Side-chain swaps in a minibinder against a SMI1/KNR4 family protein

A tyrosine on one of the target's helices is the landmark of this site, which also spans strands and loops bearing both nonpolar and charged side chains. The target is a SMI1/KNR4 family (SUKH-1) protein from Enhydrobacter aerosaccus, and the binder is a 66-residue design with three helices. None of these binders was made or assayed; all structures and outcomes are computed.

Target sequence: MLDRPEMWKEFDANPPADPAMISRVEDESGFKLPEDFVRFLLRMNGGRGMVGEAFLGLWRAEDLVQHNKAYSADEAAPGFFIFGSDGADEAFGFDMRSAAQPVVCLPFIGMDWESAIPIAPTFTEFLDVVSTSWPDVPARL

Starting binder: MLTEEEKVEKFKEKQAPIFDILVENGYYKPGEREEFLEYMFENGINKEGEEIINAIIKLAAELYAR

Here is the predicted structure of the unmutated complex.
């Protein structure tokens, strides 16, 4: 995915994350971040825009813990760790209750695990799925 | 494959739950839908708008939880 620059041409990417920030996110959140997500942040620290067919807002590493606290994710859906959104009501995050840490989608409005939709088994596959078929993503997992 | 216009329309359609909550709580009037959608699009397409978009989504989520 990251080796396909055409998919990212309309994505307003941030410069790479500071590796020390990755360690701080893990310490403060109490979660280990998936390796492919860490590699993504070290190449581009999130951003906003179109990735193929879909709009994505992907958060900076230094904002991850603050944003998860602001949405009260630890109370509303314990184990859900949000990394971005569709720019609207759909929050994308890792299901940290599972060692596999799959990507799931929950609404920001009325967030709870009963509303969760599985998206992809990894962050890398999440990018492939949403960039090619976002209108149908809830139906594909 | 969606056209550029279809991608814009899809982004705007996704804002409906947020707009509805804001209308219910007096932040917008029902007739201000297109104005809201354009505002969310203008701020949603680049990183300068991230704080504004998150603040609006957080407000809607907080109002719903009340």
């Amino acid at each position: 995915m990251l080796d396909r620059p055409e998919m990212w041409k309309e994505f307003d990417a941030n410069p790479p994350a500071d590796p020390a920030m990755i360690s701080r996110v893990e310490d403060e959140s109490g979660f280990k971040l998936p390796e492919d997500f860490v590699r993504f942040l070290l190449r581009m620290n999130g951003g906003r825009g179109m990735v193929g067919e879909a709009f994505l807002g992907l958060w900076r590493a230094e904002d991850l813990v603050q944003h998860n606290k602001a949405y009260s994710a630890d109370e509303a859906a314990p184990g859900f760790f949000i990394f971005g959104s569709d720019g609207a009501d759909e929050a994308f995050g890792f299901d940290m209750r599972s060692a596999a840490q799959p990507v799931v989608c929950l609404p920001f409005i009325g967030m709870d695990w009963e509303s969760a939709i599985p998206i992809a088994p990894t962050f890398t596959e999440f990018l492939d799925v949403v960039s090619t078929s976002w209108p149908d993503v809830p139906a594909r997992l | 494959m969606l056209t550029e216009e279809e991608k814009v329309e899809k982004f705007k359609e996704k804002q409906a739950p947020i707009f509805d909550i804001l209308v219910e709580n007096g932040y917008y009037k029902p007739g201000e839908r297109e104005e809201f959608l354009e505002y969310m699009f203008e701020n949603g397409i680049n990183k300068e708008g991230e704080e504004i978009i998150n603040a609006i989504i957080k407000l809607a989520a907080e109002l719903y939880a009340r």

All swaps are in the binder. Each mutant is built from and compared with the current lead, initially the starting design.

Mutant 1. K47→E changes a helix 3 lysine that forms a salt bridge with target D12 and hydrogen bonds to D12 and A13. Predicted affinity rises, and this becomes the current lead. E47 gives up those contacts and rests against target R48. Removing a positive charge near that arginine may be worth more than the lost bonds.

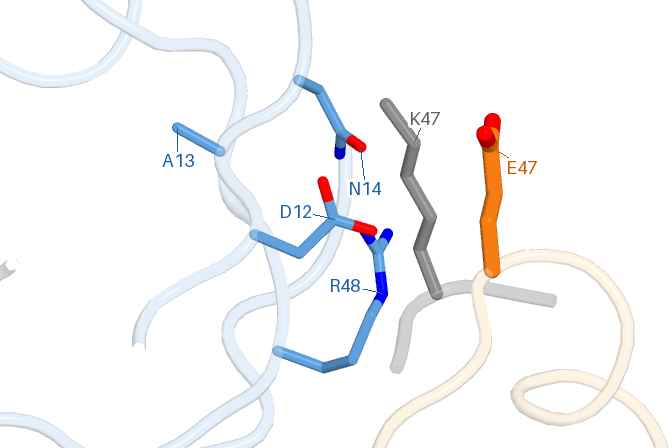
K47→E near target D12, A13, N14 and R48, with the old side chain gray, the new one orange and target residues blue. In every panel, a dashed line is a polar contact in that particular model; some don't hold up in repeat predictions, and the text doesn't count them.

Mutant 2. In K7→R/E50→P, the helix 1 lysine lies against target M50 and E53 and hydrogen bonds to the G52 backbone, while the helix 3 glutamate pairs with target R48. The modelled interaction gets much weaker. R7 keeps the lysine's contacts and adds a salt bridge to target E10. P50 touches R48 without pairing with it, and binder E47 loses that contact. Proline may also distort the helix, though this pair alone cannot apportion the loss.

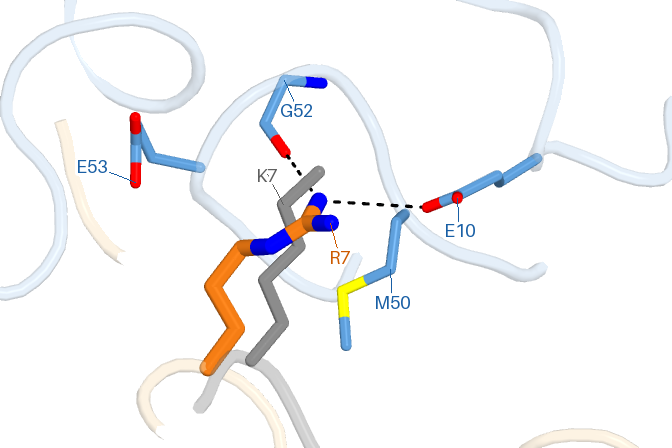
K7→R with target E10, M50, G52 and E53.

Mutant 3. K7→R is made alone, again replacing the lysine beside target M50, G52 and E53. It is expected to reduce affinity. The arginine retains those contacts and bridges to target E10, so the contacts do not explain the decline. The milder loss suggests that P50 added to the damage in mutant 2.

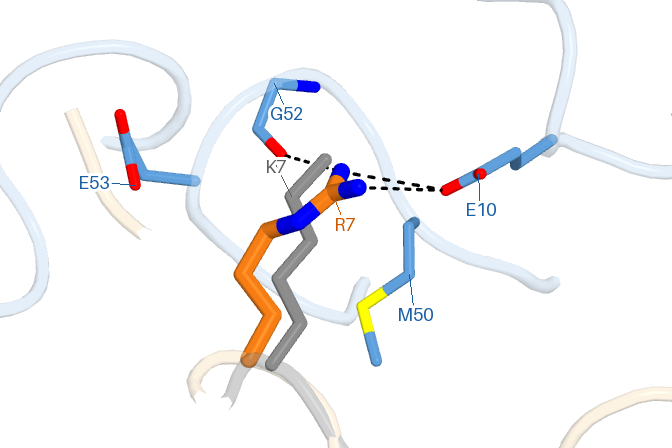
K7→R alone, beside target E10, M50, G52 and E53.

Mutant 4. E51→D/I57→K alters helix 3, where E51 has no lasting target contact and I57 sits against target Y71, G87, A88 and F108. Predicted affinity falls sharply, and the binder can no longer be placed reliably. Burying a charged lysine in this nonpolar patch is the likelier cause, although the swaps are not separated.

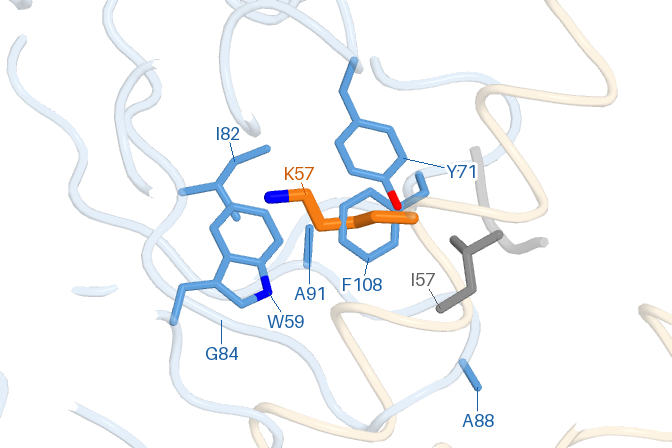
I57→K overlaid on the lead's pose, among target W59, Y71, A88 and F108.

Mutant 5. G44→H/N46→Q enlarges a helix 2 glycine that grazes target R48 and F55, and a loop asparagine that grazes R48. A large drop in affinity is predicted, with no dependable binding pose. One possibility is that histidine is too bulky for the space beside F55.

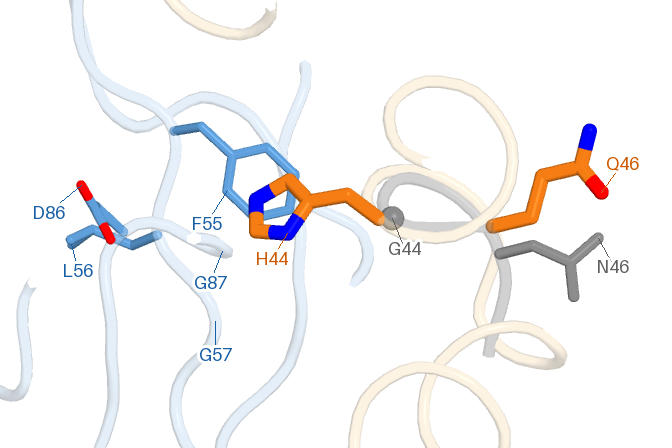
G44→H/N46→Q overlaid on the lead's pose, near target F55, L56, G57, D86 and G87.

Mutant 6. I45→S replaces a helix 2 residue in only marginal contact with target R48 and F55. The swap is expected to reduce affinity greatly. S45 makes no persistent contact, and binder K7 loses its bond to target G52. Since the isoleucine touches so little of the target, its role may be to support the binder's own fold.

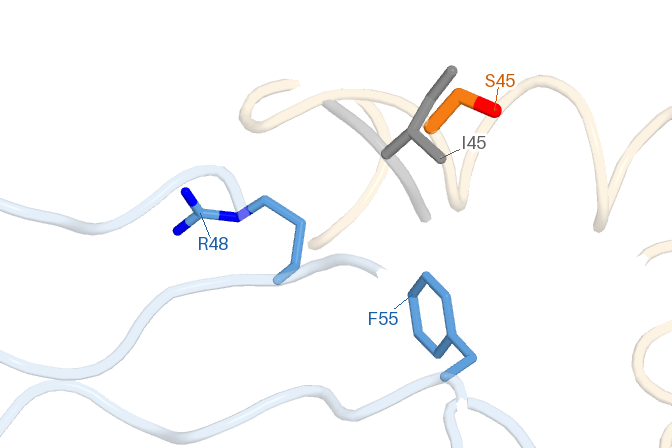
I45→S beside target R48 and F55.

Mutant 7. N54→M/I57→L changes a helix 3 asparagine that brushes target W59, H67 and Y71, and the isoleucine on the Y71, A88 and F108 patch. The modelled interaction weakens markedly. M54 reaches H67 and Y71, and L57 keeps most of the isoleucine's contacts, but binder K58 comes away from target A70 and Y71. The new shapes may seat the helix less well despite their nonpolar character.

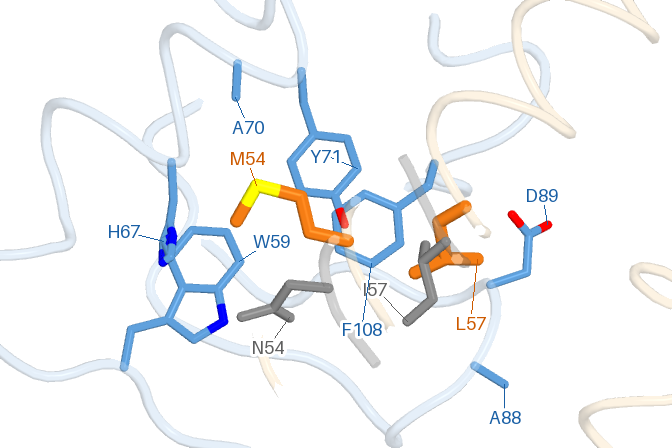
N54→M/I57→L with target W59, H67, A70, Y71, A88 and F108.

Mutant 8. I18→R/E50→F replaces a helix 1 contact with target A88 and the salt bridge to target R48. Predicted affinity falls steeply, and no reliable pose emerges. The mutant puts charge on a nonpolar contact and a bulky ring in place of an ion pair; either could be responsible.

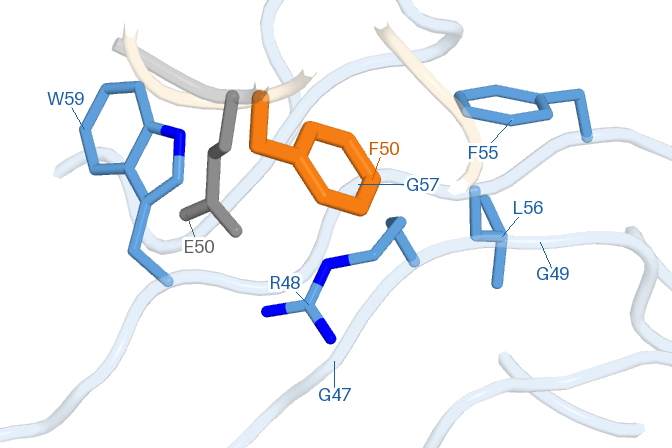
E50→F overlaid on the lead's pose, near target R48, F55 and W59.

Mutant 9. In M1→H/N54→S, the terminal methionine only skims target E53, and the asparagine skims target W59, H67 and Y71. The modelled interaction gets weaker. H1 gains a hydrogen bond to E53, while S54 retains just a faint contact with Y71. Serine may leave the aromatic surface too bare for a bond at the terminus to compensate.

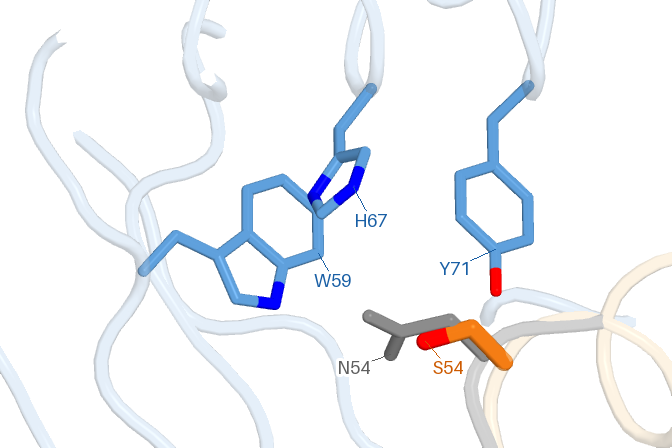
N54→S near target W59, H67 and Y71.

Mutant 10. I18→E/E47→D changes the residues resting on target A88 and R48, respectively. Affinity is expected to be far lower, and the pose becomes uncertain. As in mutant 8, a charge at position 18 accompanies the loss, which suggests that A88 needs a nonpolar partner. The shorter D47 may also contribute.

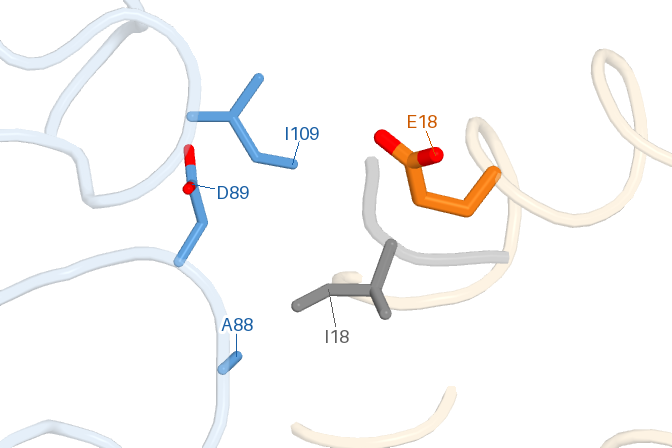
I18→E overlaid on the lead's pose, near target A88, D89 and I109.

Mutant 11. K10→R/N54→I swaps a helix 1 lysine bonded to the backbone of target W134, and the asparagine at the edge of target H67 and Y71. The pair is expected to enhance affinity and becomes the current lead. R10 hydrogen bonds to the backbones of target E53 and W134 and lies on P135, while I54 covers H67 and Y71. Binder E47 gains a salt bridge to target R60, and binder E50 trades R48 for a hydrogen bond to H67. Either swap could account for the gain.

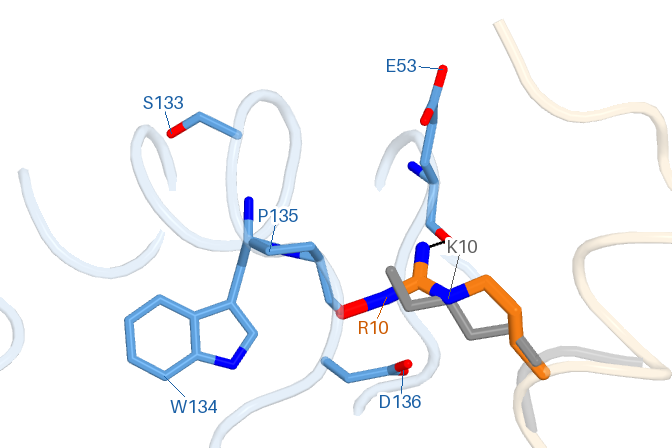
K10→R with target E53, W134 and P135.

Mutant 12. F11→Y/I45→T changes the helix 1 ring lying on target F55 and G87, and the isoleucine lightly touching target D12, R48 and F55. Predicted affinity falls. Y11 keeps the ring's contacts and T45 remains peripheral, but binder K7 loses target G52 and E53. The echo of mutant 6 hints that a polar residue 45 unsettles the binder, though the tyrosine hydroxyl could also be costly.

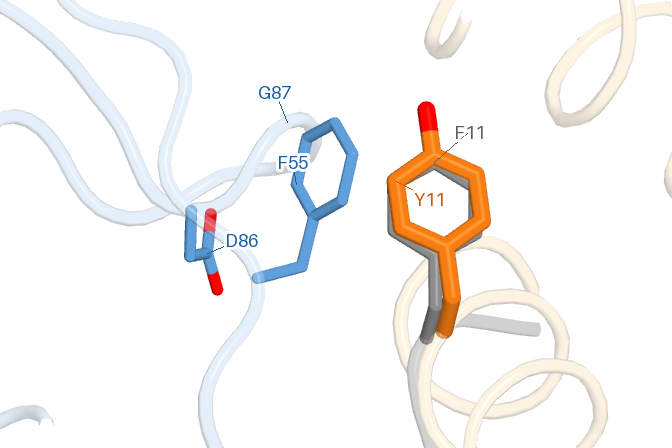
F11→Y against target F55, D86 and G87.

Mutant 13. G44→A/N46→S revisits the glycine close to target R48 and F55 and the loop asparagine close to R48. The modelled interaction gets stronger, and both swaps enter the current lead. A44 now sits on F55, S46 still only grazes R48, and binder K14 loses a salt bridge to target E90. A methyl group plausibly fills a small gap and steadies the helix, but the effect of S46 is not isolated.

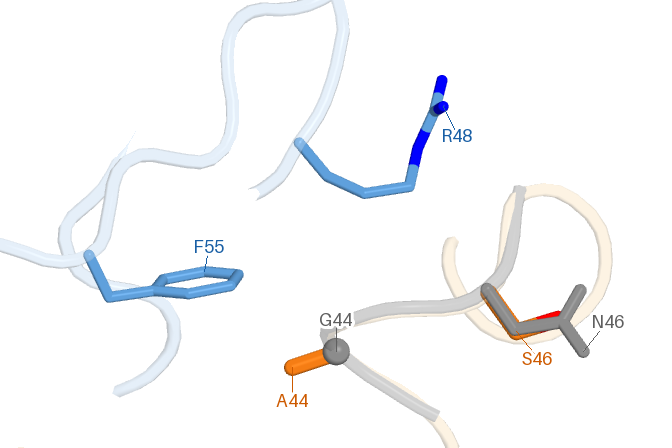
G44→A/N46→S beside target R48 and F55.

Mutant 14. R10→K reverts the arginine that lies on target P135. Predicted affinity is essentially unchanged, and the lead keeps R10. The lysine only brushes target E53 and A54, and binder K14 slips off target D86. Arginine thus seems dispensable, which points to I54 as the main source of the gain in mutant 11.

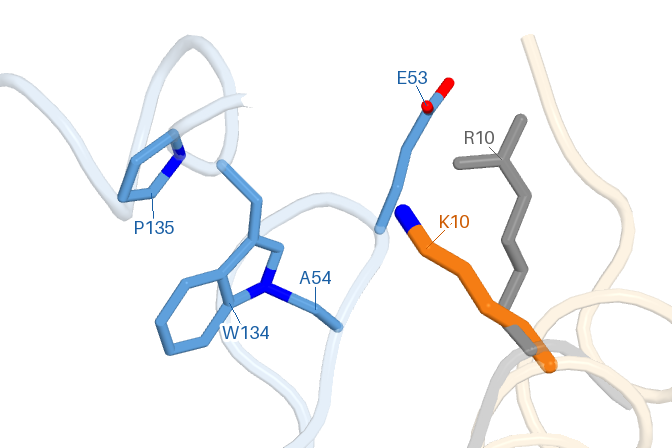
R10→K near target E53, A54, W134 and P135.

Mutant 15. K7→Y/Q15→V replaces the lysine at target M50, G52 and E53, and a helix 1 glutamine that bonds to the target G87 backbone and touches A88. The modelled interaction is far weaker. Y7 lies on target M50 and F55, and V15 still touches A88, but the bonds to the target backbone disappear and binder L2 leaves E53. Added nonpolar contact apparently does not replace these polar anchors.

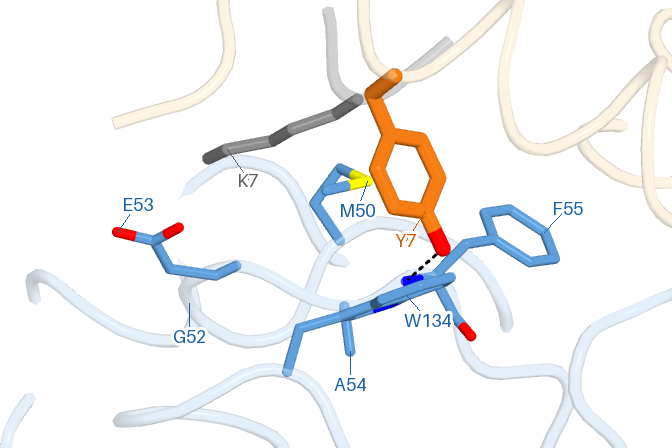
K7→Y with target M50, G52, E53 and F55.

Mutant 16. M1→R/E47→P changes the methionine grazing target E53 and the glutamate that touches target R48 and pairs with R60. Predicted affinity holds about level, and the lead stands. R1 remains marginal, while P47 touches R48 without the salt bridge. This suggests that mutant 1 benefited more from removing lysine than from adding an acid. Proline is probably tolerated because it lies at the start of helix 3.

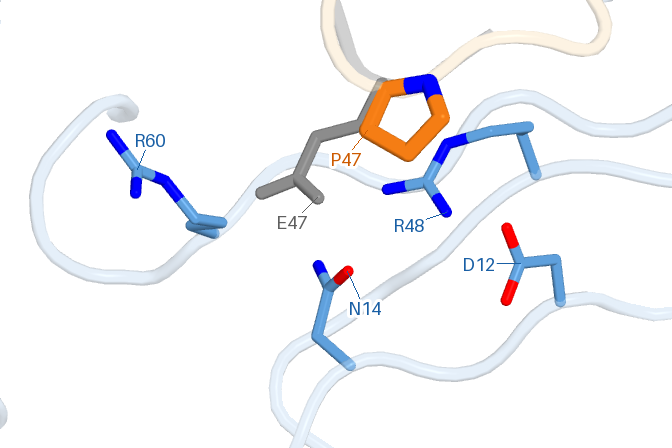
E47→P near target D12, N14, R48 and R60.

The best design is mutant 13, which carries K10→R/G44→A/N46→S/K47→E/N54→I. Its predicted affinity is far above that of the starting design, and its interface is modelled with confidence.

Final binder: MLTEEEKVERFKEKQAPIFDILVENGYYKPGEREEFLEYMFENAISEEGEEIIIAIIKLAAELYAR

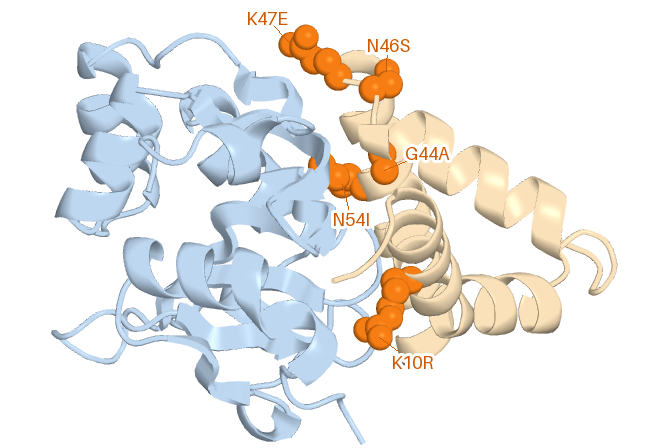
The final complex, with the target pale blue, the binder pale orange and the changed side chains as orange spheres.

The predictions favor nonpolar cover for target H67, Y71, A88 and F108, supplied by isoleucines at binder positions 18, 54 and 57. Binder A60, A61 and Y64 extend this surface to target I109, although they were never varied. Target F55 is best met by binder F11 and a small A44, with I45 retained nearby. The favored polar anchors are binder K7 and Q15, which bond to the target backbone at G52 and G87. Near target R48 and R60, glutamate or proline does well at position 47, and position 10 accepts lysine or arginine.

The predictions argue against arginine at 7, serine at 45 and lysine at 47. On the less direct evidence of paired swaps, they also disfavor charge at 18 or 57, bulk at 44, proline or phenylalanine at 50, and loss of the backbone hydrogen bonds from 7 and 15.